Scientist: The target is a CUB domain-containing protein from a Verrucomicrobiota bacterium: MKNRKNILTYIVAALSILVTSASSSPAAPAQTYHGTLTGGTFFCGGNPVPVFTVTGNWNVSIDPATPAQVTLNVFYDGSHHLSFGYNALVLVSSSGGVYVFAGFGDSATATLDTTMAPATFSWHVELGGGCPPEHPYDSLTFFGLASRGGG

The starting nanobody, numbered sequentially, is: QVQLVESGGGLVQAGGSLRLSCAASGRTFRILESGWFRQAPGKERDIVAAIGRSGTKTYYADSVKGRFTISRDNAKNTVYLQMNSLKPEDTAVYYCNAKVWDPGRFELYDSWGQGTQVTVSS

In silico complex, binder last:
């Protein structure tokens, strides 16, 4: 009984914090951030794999009423590229200008840190399936910086 | 590209139940995350429920929490949405989405079904 009340209180408090941070005004426009990717790290079983040159772009749209939208276009290894489509994530935390987005548990997360100048972006995905020779990694992390117009 | 086919939609009276299925097919792929979205006339497409790669982590929109249950069968590459205690406001086209990893093509992408109509009469 007490643990159920504590769980419900945590859930309500988390939802209240999310709603308060994400929906400070019903008429507030959607916020967008975008930039370039500056690098990445590939992993096999939690161990880093030799890093290729990683380039590309990212975009994040934040709307308090809807799940956040995060998109990436990633290029690596000069002769190969990854093309990532739309990857809808749910805003799960927004505190002090740091926004954390999560997929549905064990697949994808993203972080936008607007307290940095320029703002920083990171994105991580769990691919699973082990590390066979043809794709010797089971997760990826990409990093980026915000672009500023006129700037 | 992976093809997603929804089934199980239809007309049902308020308080009734429906079970939606989303079967994925294609060559050599892994479904990472999957979910159900819905779009009512004149509205944007909204997330309804979602399920992670392992099937143990789930998400539900507040409007359906306690009434809808998402599940997946990874052996059949199928995701289900059990919809109970249906209300007229649940009327919409329901779309299946999957985040697909295709190691043979080295691609990570969204796949969407064609949609299935759910109509709840009062």
């Amino acid at each position: 009984m007490k643990n159920r009340k504590n769980i419900l209180t945590y859930i309500v408090a988390a939802l209240s914090i999310l709603v308060t941070s994400a929906s400070s005004s019903p008429a507030a426009p959607a916020q967008t951030y975008h930039g370039t990717l500056t690098g990445g790290t590939f992993f096999c079983g939690g161990n880093p794999v030799p890093v290729f040159t990683v380039t590309g772009n990212w975009n994040v749209s934040i709307d308090p009423a809807t799940p956040a939208q995060v998109t990436l276009n990633v290029f690596y290894d000069g002769s190969h590229h990854l093309s990532f489509g739309y990857n809808a994530l749910v805003l799960v935390s927004s505190s002090g200008g740091v926004y954390v987005f999560a997929g549905f548990g064990d697949s994808a997360t993203a972080t936008l840190d607007t307290t940095m100048a320029p703002a920083t972006f990171s994105w991580h995905v769990e691919l699973g399936g082990g590390c066979p020779p043809e794709h010797p990694y089971d997760s990826l992390t990409f990093f980026g910086l915000a672009s500023r117009g006129g700037g | 590209q992976v093809q997603l086919v929804e089934s199980g939609g239809g007309l049902v009276q308020a308080g009734g139940s429906l079970r939606l299925s989303c079967a994925a097919s294609g060559r050599t792929f892994r479904i990472l995350e999957s979910g159900w979205f819905r779009q009512a006339p004149g509205k944007e497409r909204d997330i309804v429920a979602a399920i992670g790669r392992s099937g143990t982590k789930t998400y539900y929109a507040d409007s359906v929490k306690g009434r809808f249950t998402i599940s997946r069968d990874n052996a059949k590459n199928t995701v289900y949405l059990q919809m109970n205690s249906l209300k007229p406001e649940d009327t919409a086209v329901y779309y299946c989405n999957a985040k697909v990893w295709d190691p043979g093509r080295f691609e990570l992408y969204d796949s969407w079904g064609q949609g299935t109509q759910v109509t709840v009469s009062s």

All structures and binding outcomes here are computed, not measured.

What do Arg53His and Leu108Lys do to the binder?

Colleague: The design ranks far worse, with no reliable pose. Originally, Arg53 in CDR2 forms a salt bridge with target Asp106, and Leu108 in CDR3 rests against target Phe84. A charge beside that ring may be costly.

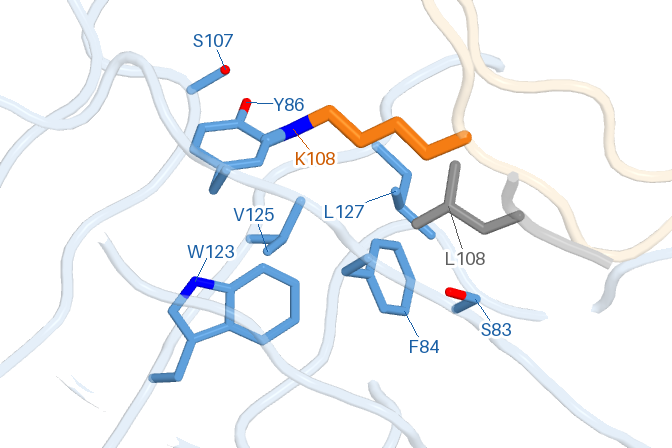
Leu108Lys near target Phe84 and Tyr86, with the old side chain gray, the new one orange and target residues blue. Each close-up shows one of several predicted models, with close polar atoms joined by dashes; the text counts only contacts that most of the models share.

Scientist: What about Leu32Gln with Lys99Thr?

Colleague: That ranks worse than the start, and its placement is uncertain. Leu32 in CDR1 normally meets target Leu127, while Lys99 in CDR3 meets target Tyr86. Polar glutamine probably makes a poorer partner for leucine.

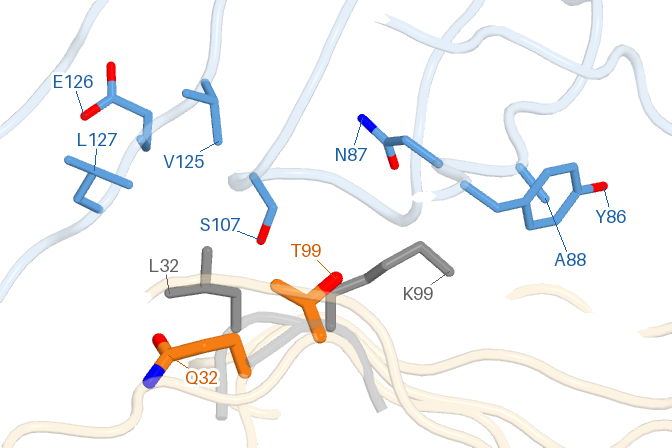
Leu32Gln and Lys99Thr overlaid on the earlier pose, near target Leu127 and Tyr86.

Scientist: And Ser34Gly with Ala50Leu?

Colleague: It also ranks worse, without a dependable pose. Binder Ser34 has no steady target contact, but Ala50 in CDR2 sits against target Phe104, where leucine may be too bulky.

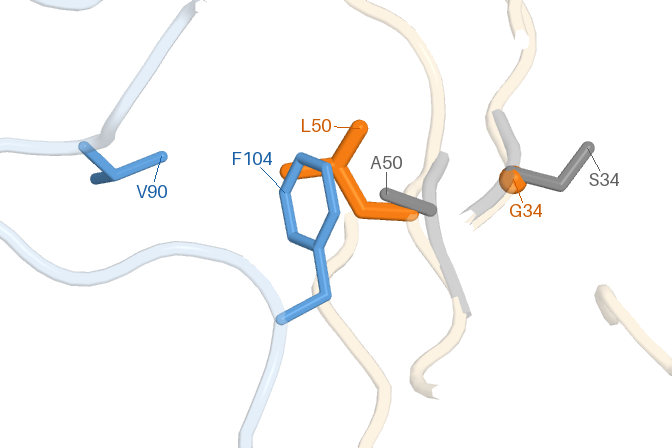
Ser34Gly and Ala50Leu overlaid on the earlier pose, near target Val90 and Phe104.

Scientist: How do Lys99Gln and Pro103Tyr fare?

Colleague: This design ranks better and becomes the template for further mutations. The pose shifts, and binder position 99 trades target Tyr86 for Phe84, while Tyr103 keeps proline's contact with target His135. A neutral amide and an aromatic ring plausibly suit these ring-bearing neighbors, though either could supply the gain.

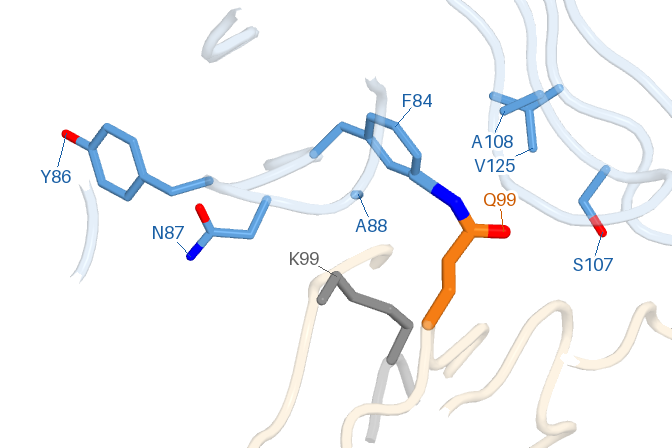
Lys99Gln near target Phe84 and Tyr86.

Scientist: What happens with Glu33Leu and Tyr103Thr?

Colleague: They rank far worse than the template, and no clear pose emerges. Glu33 in CDR1 hydrogen-bonds to the backbone of target Phe104, Gly105 and Ser107, which leucine's side chain cannot do. Threonine also offers target His135 less surface.

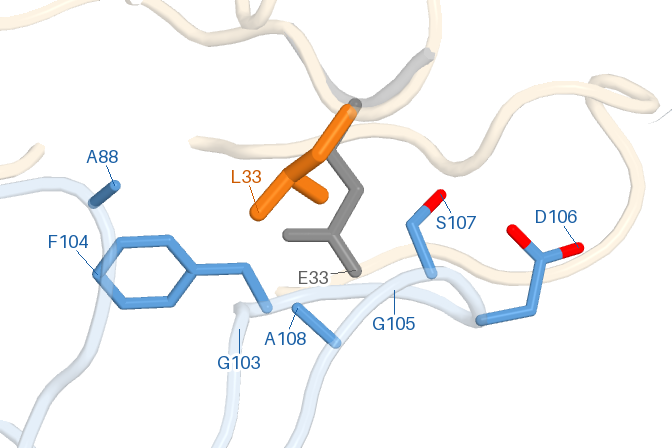
Glu33Leu overlaid on the earlier pose, near target Phe104, Gly105 and Ser107.

Scientist: And Leu32Asn with Phe106Lys?

Colleague: The pair ranks far worse and cannot be placed reliably. In the template, Leu32 touches target Leu127, and Phe106 in CDR3 nestles among target Phe42, Tyr76, His80 and Tyr137. Both patches probably prefer hydrophobic partners.

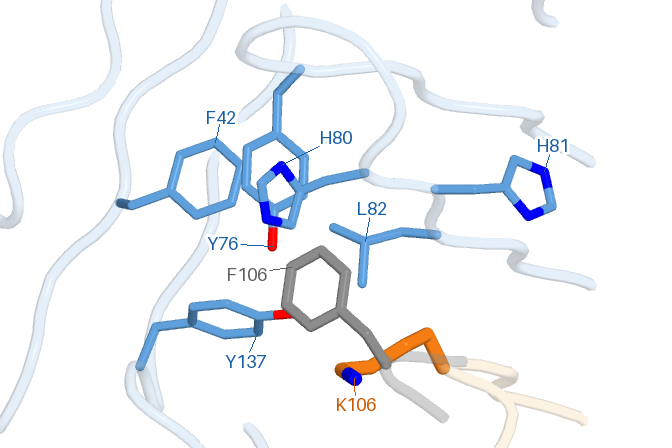
Phe106Lys near target Phe42, Tyr76, His80 and Tyr137.

Scientist: What about Glu33Tyr with Tyr103Asn?

Colleague: Again the design ranks far worse, its pose unresolved. Tyrosine can hydrogen-bond, but may not fit where glutamate grips the target's Phe104 loop. Asparagine meanwhile removes the ring facing target His135.

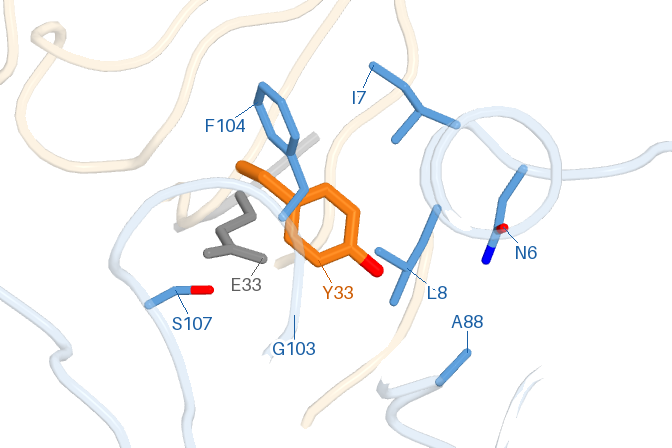
Glu33Tyr near target Gly103, Phe104 and Ser107.

Scientist: Where do Gly52Leu and Trp101Leu land?

Colleague: They rank far worse, with no trustworthy pose. Binder Gly52 grazes target Gly105 and Asp106, perhaps leaving little room for a side chain. Trp101 in CDR3 spans target Leu127 and Tyr137, a reach leucine probably lacks.

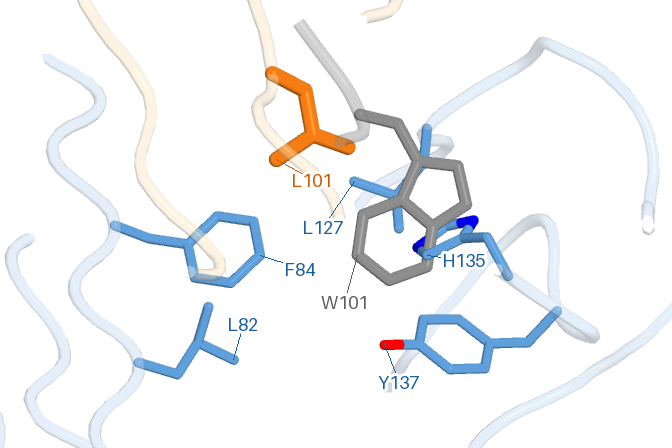
Trp101Leu near target Leu82, Leu127 and Tyr137.

Scientist: How about Arg30Gln with Leu108Tyr?

Colleague: It ranks worse. Binder Tyr108 keeps target Phe84, adds Tyr86 and Leu127, and gains a backbone bond to Gly85. However, the pose shifts, Gln30 in CDR1 loses arginine's contact with target Gly128 and Gly129, and CDR2 loses hydrogen bonds to target Asp106. Those losses seem to outweigh the local gains.

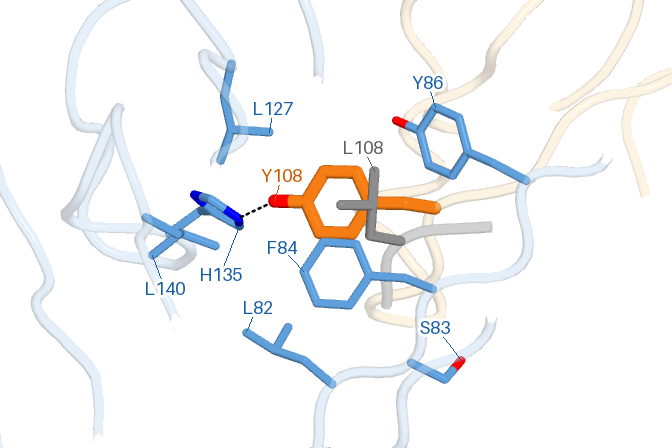
Leu108Tyr near target Phe84, Tyr86 and Leu127.

Scientist: And Arg53Leu with Phe106Leu?

Colleague: That ranks better and is the new template. Binder Leu53 only brushes target Asp106 and the Leu127 region, so arginine's salt bridge appears dispensable. Binder Leu106 gives up target Phe42, keeps His80 and Tyr137, adds Pro136, and hydrogen-bonds through its backbone to Tyr76. The smaller hydrophobic side chain may seat CDR3 better, although the two effects are not separated.

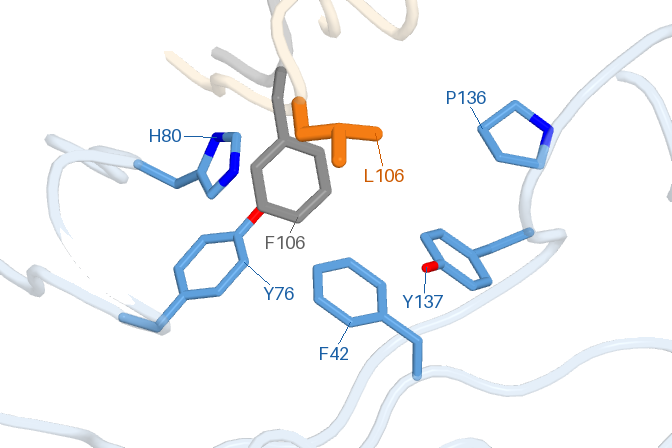
Phe106Leu near target Tyr76, His80, Pro136 and Tyr137.

Scientist: What do Leu32Lys and Lys57Phe do?

Colleague: The design ranks far worse and lacks a convincing pose. Lys57 in CDR2 ordinarily lies against target Gly105, and Leu32 against target Leu127. Each polar replacement of Leu32 accompanies a decline, suggesting a hydrophobic requirement, though always alongside another mutation.

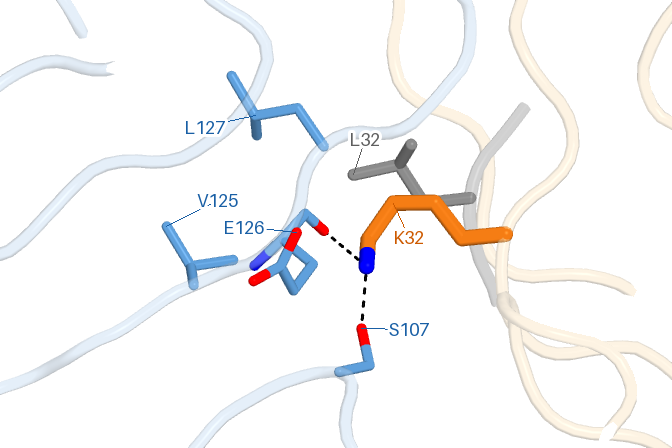
Leu32Lys near target Val125 and Leu127.

Scientist: What about Arg30Asn with Ser54Thr?

Colleague: Together they rank better, and both join the template. Binder Asn30 keeps the hydrogen bond to target Leu127's backbone, while binder Leu53 takes over packing against target Gly128. Binder Thr54 still hydrogen-bonds to target Asp106, though serine's backbone bond goes. These small changes do not clearly explain the gain.

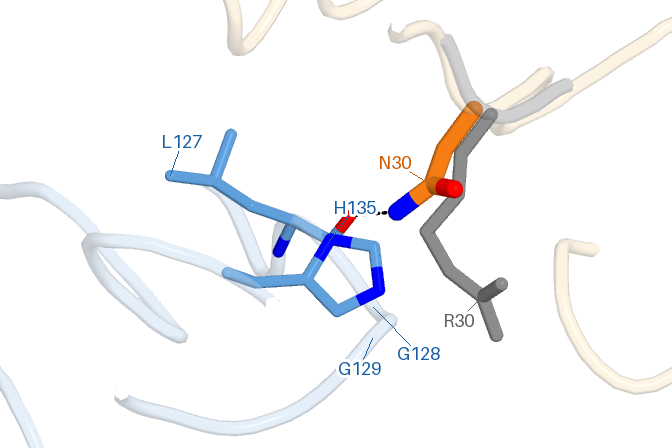
Arg30Asn near target Leu127, Gly128 and Gly129.

Scientist: And Gly52Ile with Asp110Met?

Colleague: This ranks far worse, leaving the pose in doubt. Asp110 in CDR3 hydrogen-bonds to target Gly85's backbone, a role methionine fills poorly. Isoleucine may also crowd the spot beside target Gly105.

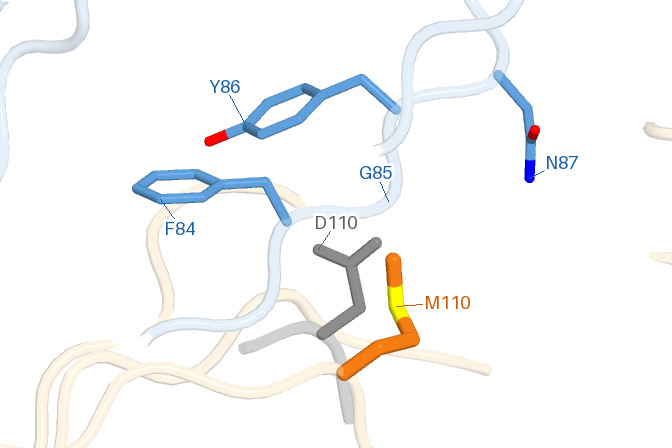
Asp110Met near target Gly85 and Tyr86.

Scientist: How do Thr56Val and Trp101Ser fare?

Colleague: They rank far worse, with no settled placement. Binder Thr56 only skims target Asp106, whereas Trp101 now bridges target Phe42 and Leu127. Losing that broad ring seems the likelier cause.

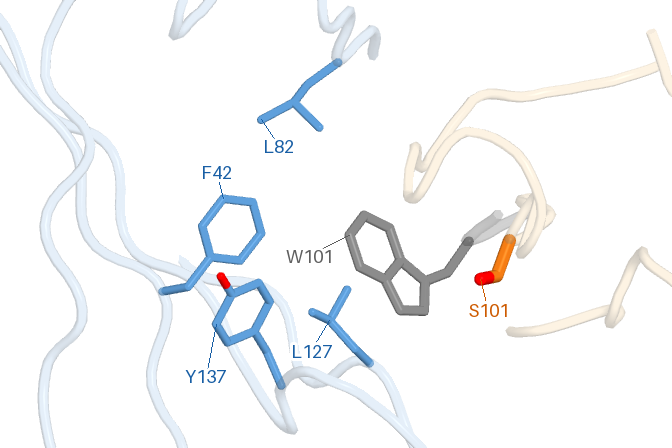
Trp101Ser overlaid on the earlier pose, near target Phe42 and Leu127.

Scientist: What happens with Tyr103Arg and Tyr109Met?

Colleague: The result ranks far worse. Binder Arg103 retains target His135 but loses Pro136, and Met109 drops a faint contact with target Ser83. The pose shifts, separating framework Ile47 from target Phe104 and breaking Leu108's backbone bond to target His81. New framework contacts with target Ile7 and Tyr10 apparently do not compensate.

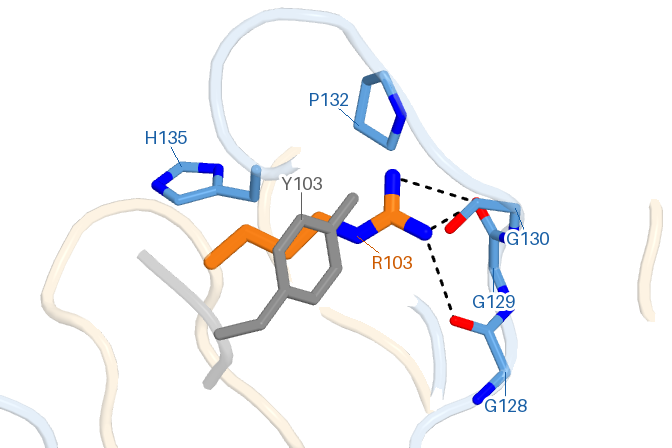
Tyr103Arg near target Pro132 and His135, with the old binder overlaid on the new pose.

Scientist: And restoring starting residues with Asn30Arg and Tyr103Pro?

Colleague: That ranks far worse than the template. Binder Arg30 swaps the bond to target Leu127 for packing against Gly128 and Gly129, and binder Pro103 keeps target Pro136 but loses His135. As the pose moves, CDR3 also loses contacts with target Phe84 and His80, so tyrosine may help position that loop.

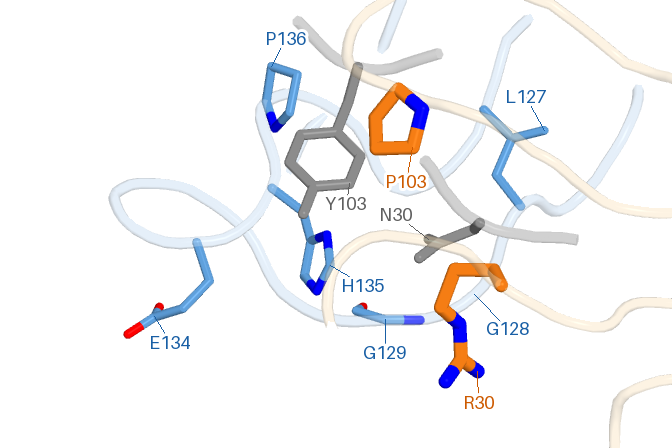
Asn30Arg and Tyr103Pro near target Leu127, Gly129, His135 and Pro136.

Scientist: What about Asn30Arg with Gln99Lys?

Colleague: It too ranks far worse. Binder Arg30 exchanges target Leu127 for Gly129, while Lys99 leaves target Phe84 and merely grazes Tyr86 and Asn87. The altered pose also costs binder Glu33 its bond to target Gly105. Since both reversions include Asn30Arg, neither isolates the value of Gln99 or Tyr103.

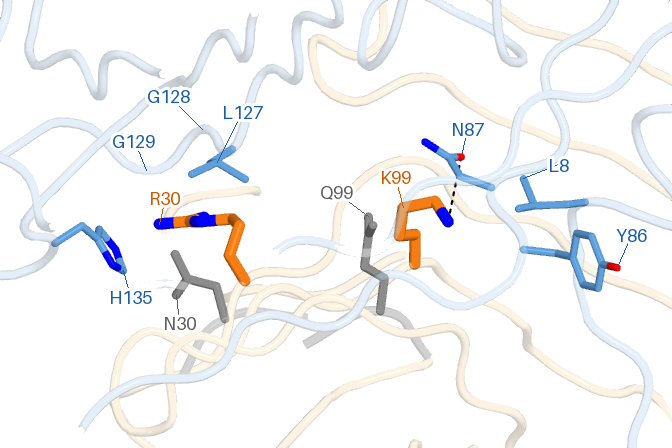
Asn30Arg and Gln99Lys near target Tyr86, Asn87, Leu127 and Gly129.

Scientist: Which design is best overall?

Colleague: The template carrying Arg30Asn, Arg53Leu, Ser54Thr, Lys99Gln, Pro103Tyr and Phe106Leu ranks far better than the start and has a confidently predicted interface: QVQLVESGGGLVQAGGSLRLSCAASGRTFNILESGWFRQAPGKERDIVAAIGLTGTKTYYADSVKGRFTISRDNAKNTVYLQMNSLKPEDTAVYYCNAQVWDYGRLELYDSWGQGTQVTVSS

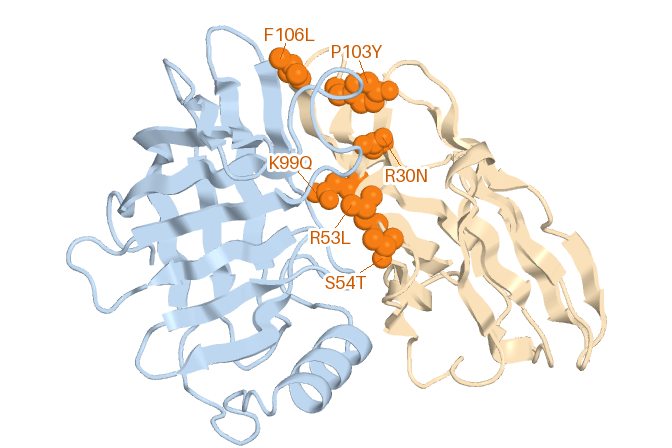
The final complex, with the target pale blue, the binder pale orange and mutated side chains as orange spheres.

Scientist: So what does this target want from a binder?

Colleague: The predictions favor hydrophobic or aromatic binder residues at several patches: Leu32 and Trp101 against target Leu127, Tyr103 against target His135 and Pro136, and Leu106 against target Pro136 and Tyr137. Binder Ile47, Ala50 and Tyr59 surround target Phe104, while neutral Gln99 meets target Phe84.

They also favor polar side chains that bond to the target's backbone: binder Asn30 to Leu127, Glu33 to Phe104 and Gly105, and Asp110 to Gly85. Binder Thr54 bonds to target Asp106, and Leu108 pairs its backbone with the target strand at His81 and Ser83.

With the caution that every mutation comes paired, the predictions argue against polar residues at binder position 32, lysine at 106 or 108, bulk at 50 or 52, replacing Glu33, and shrinking Trp101.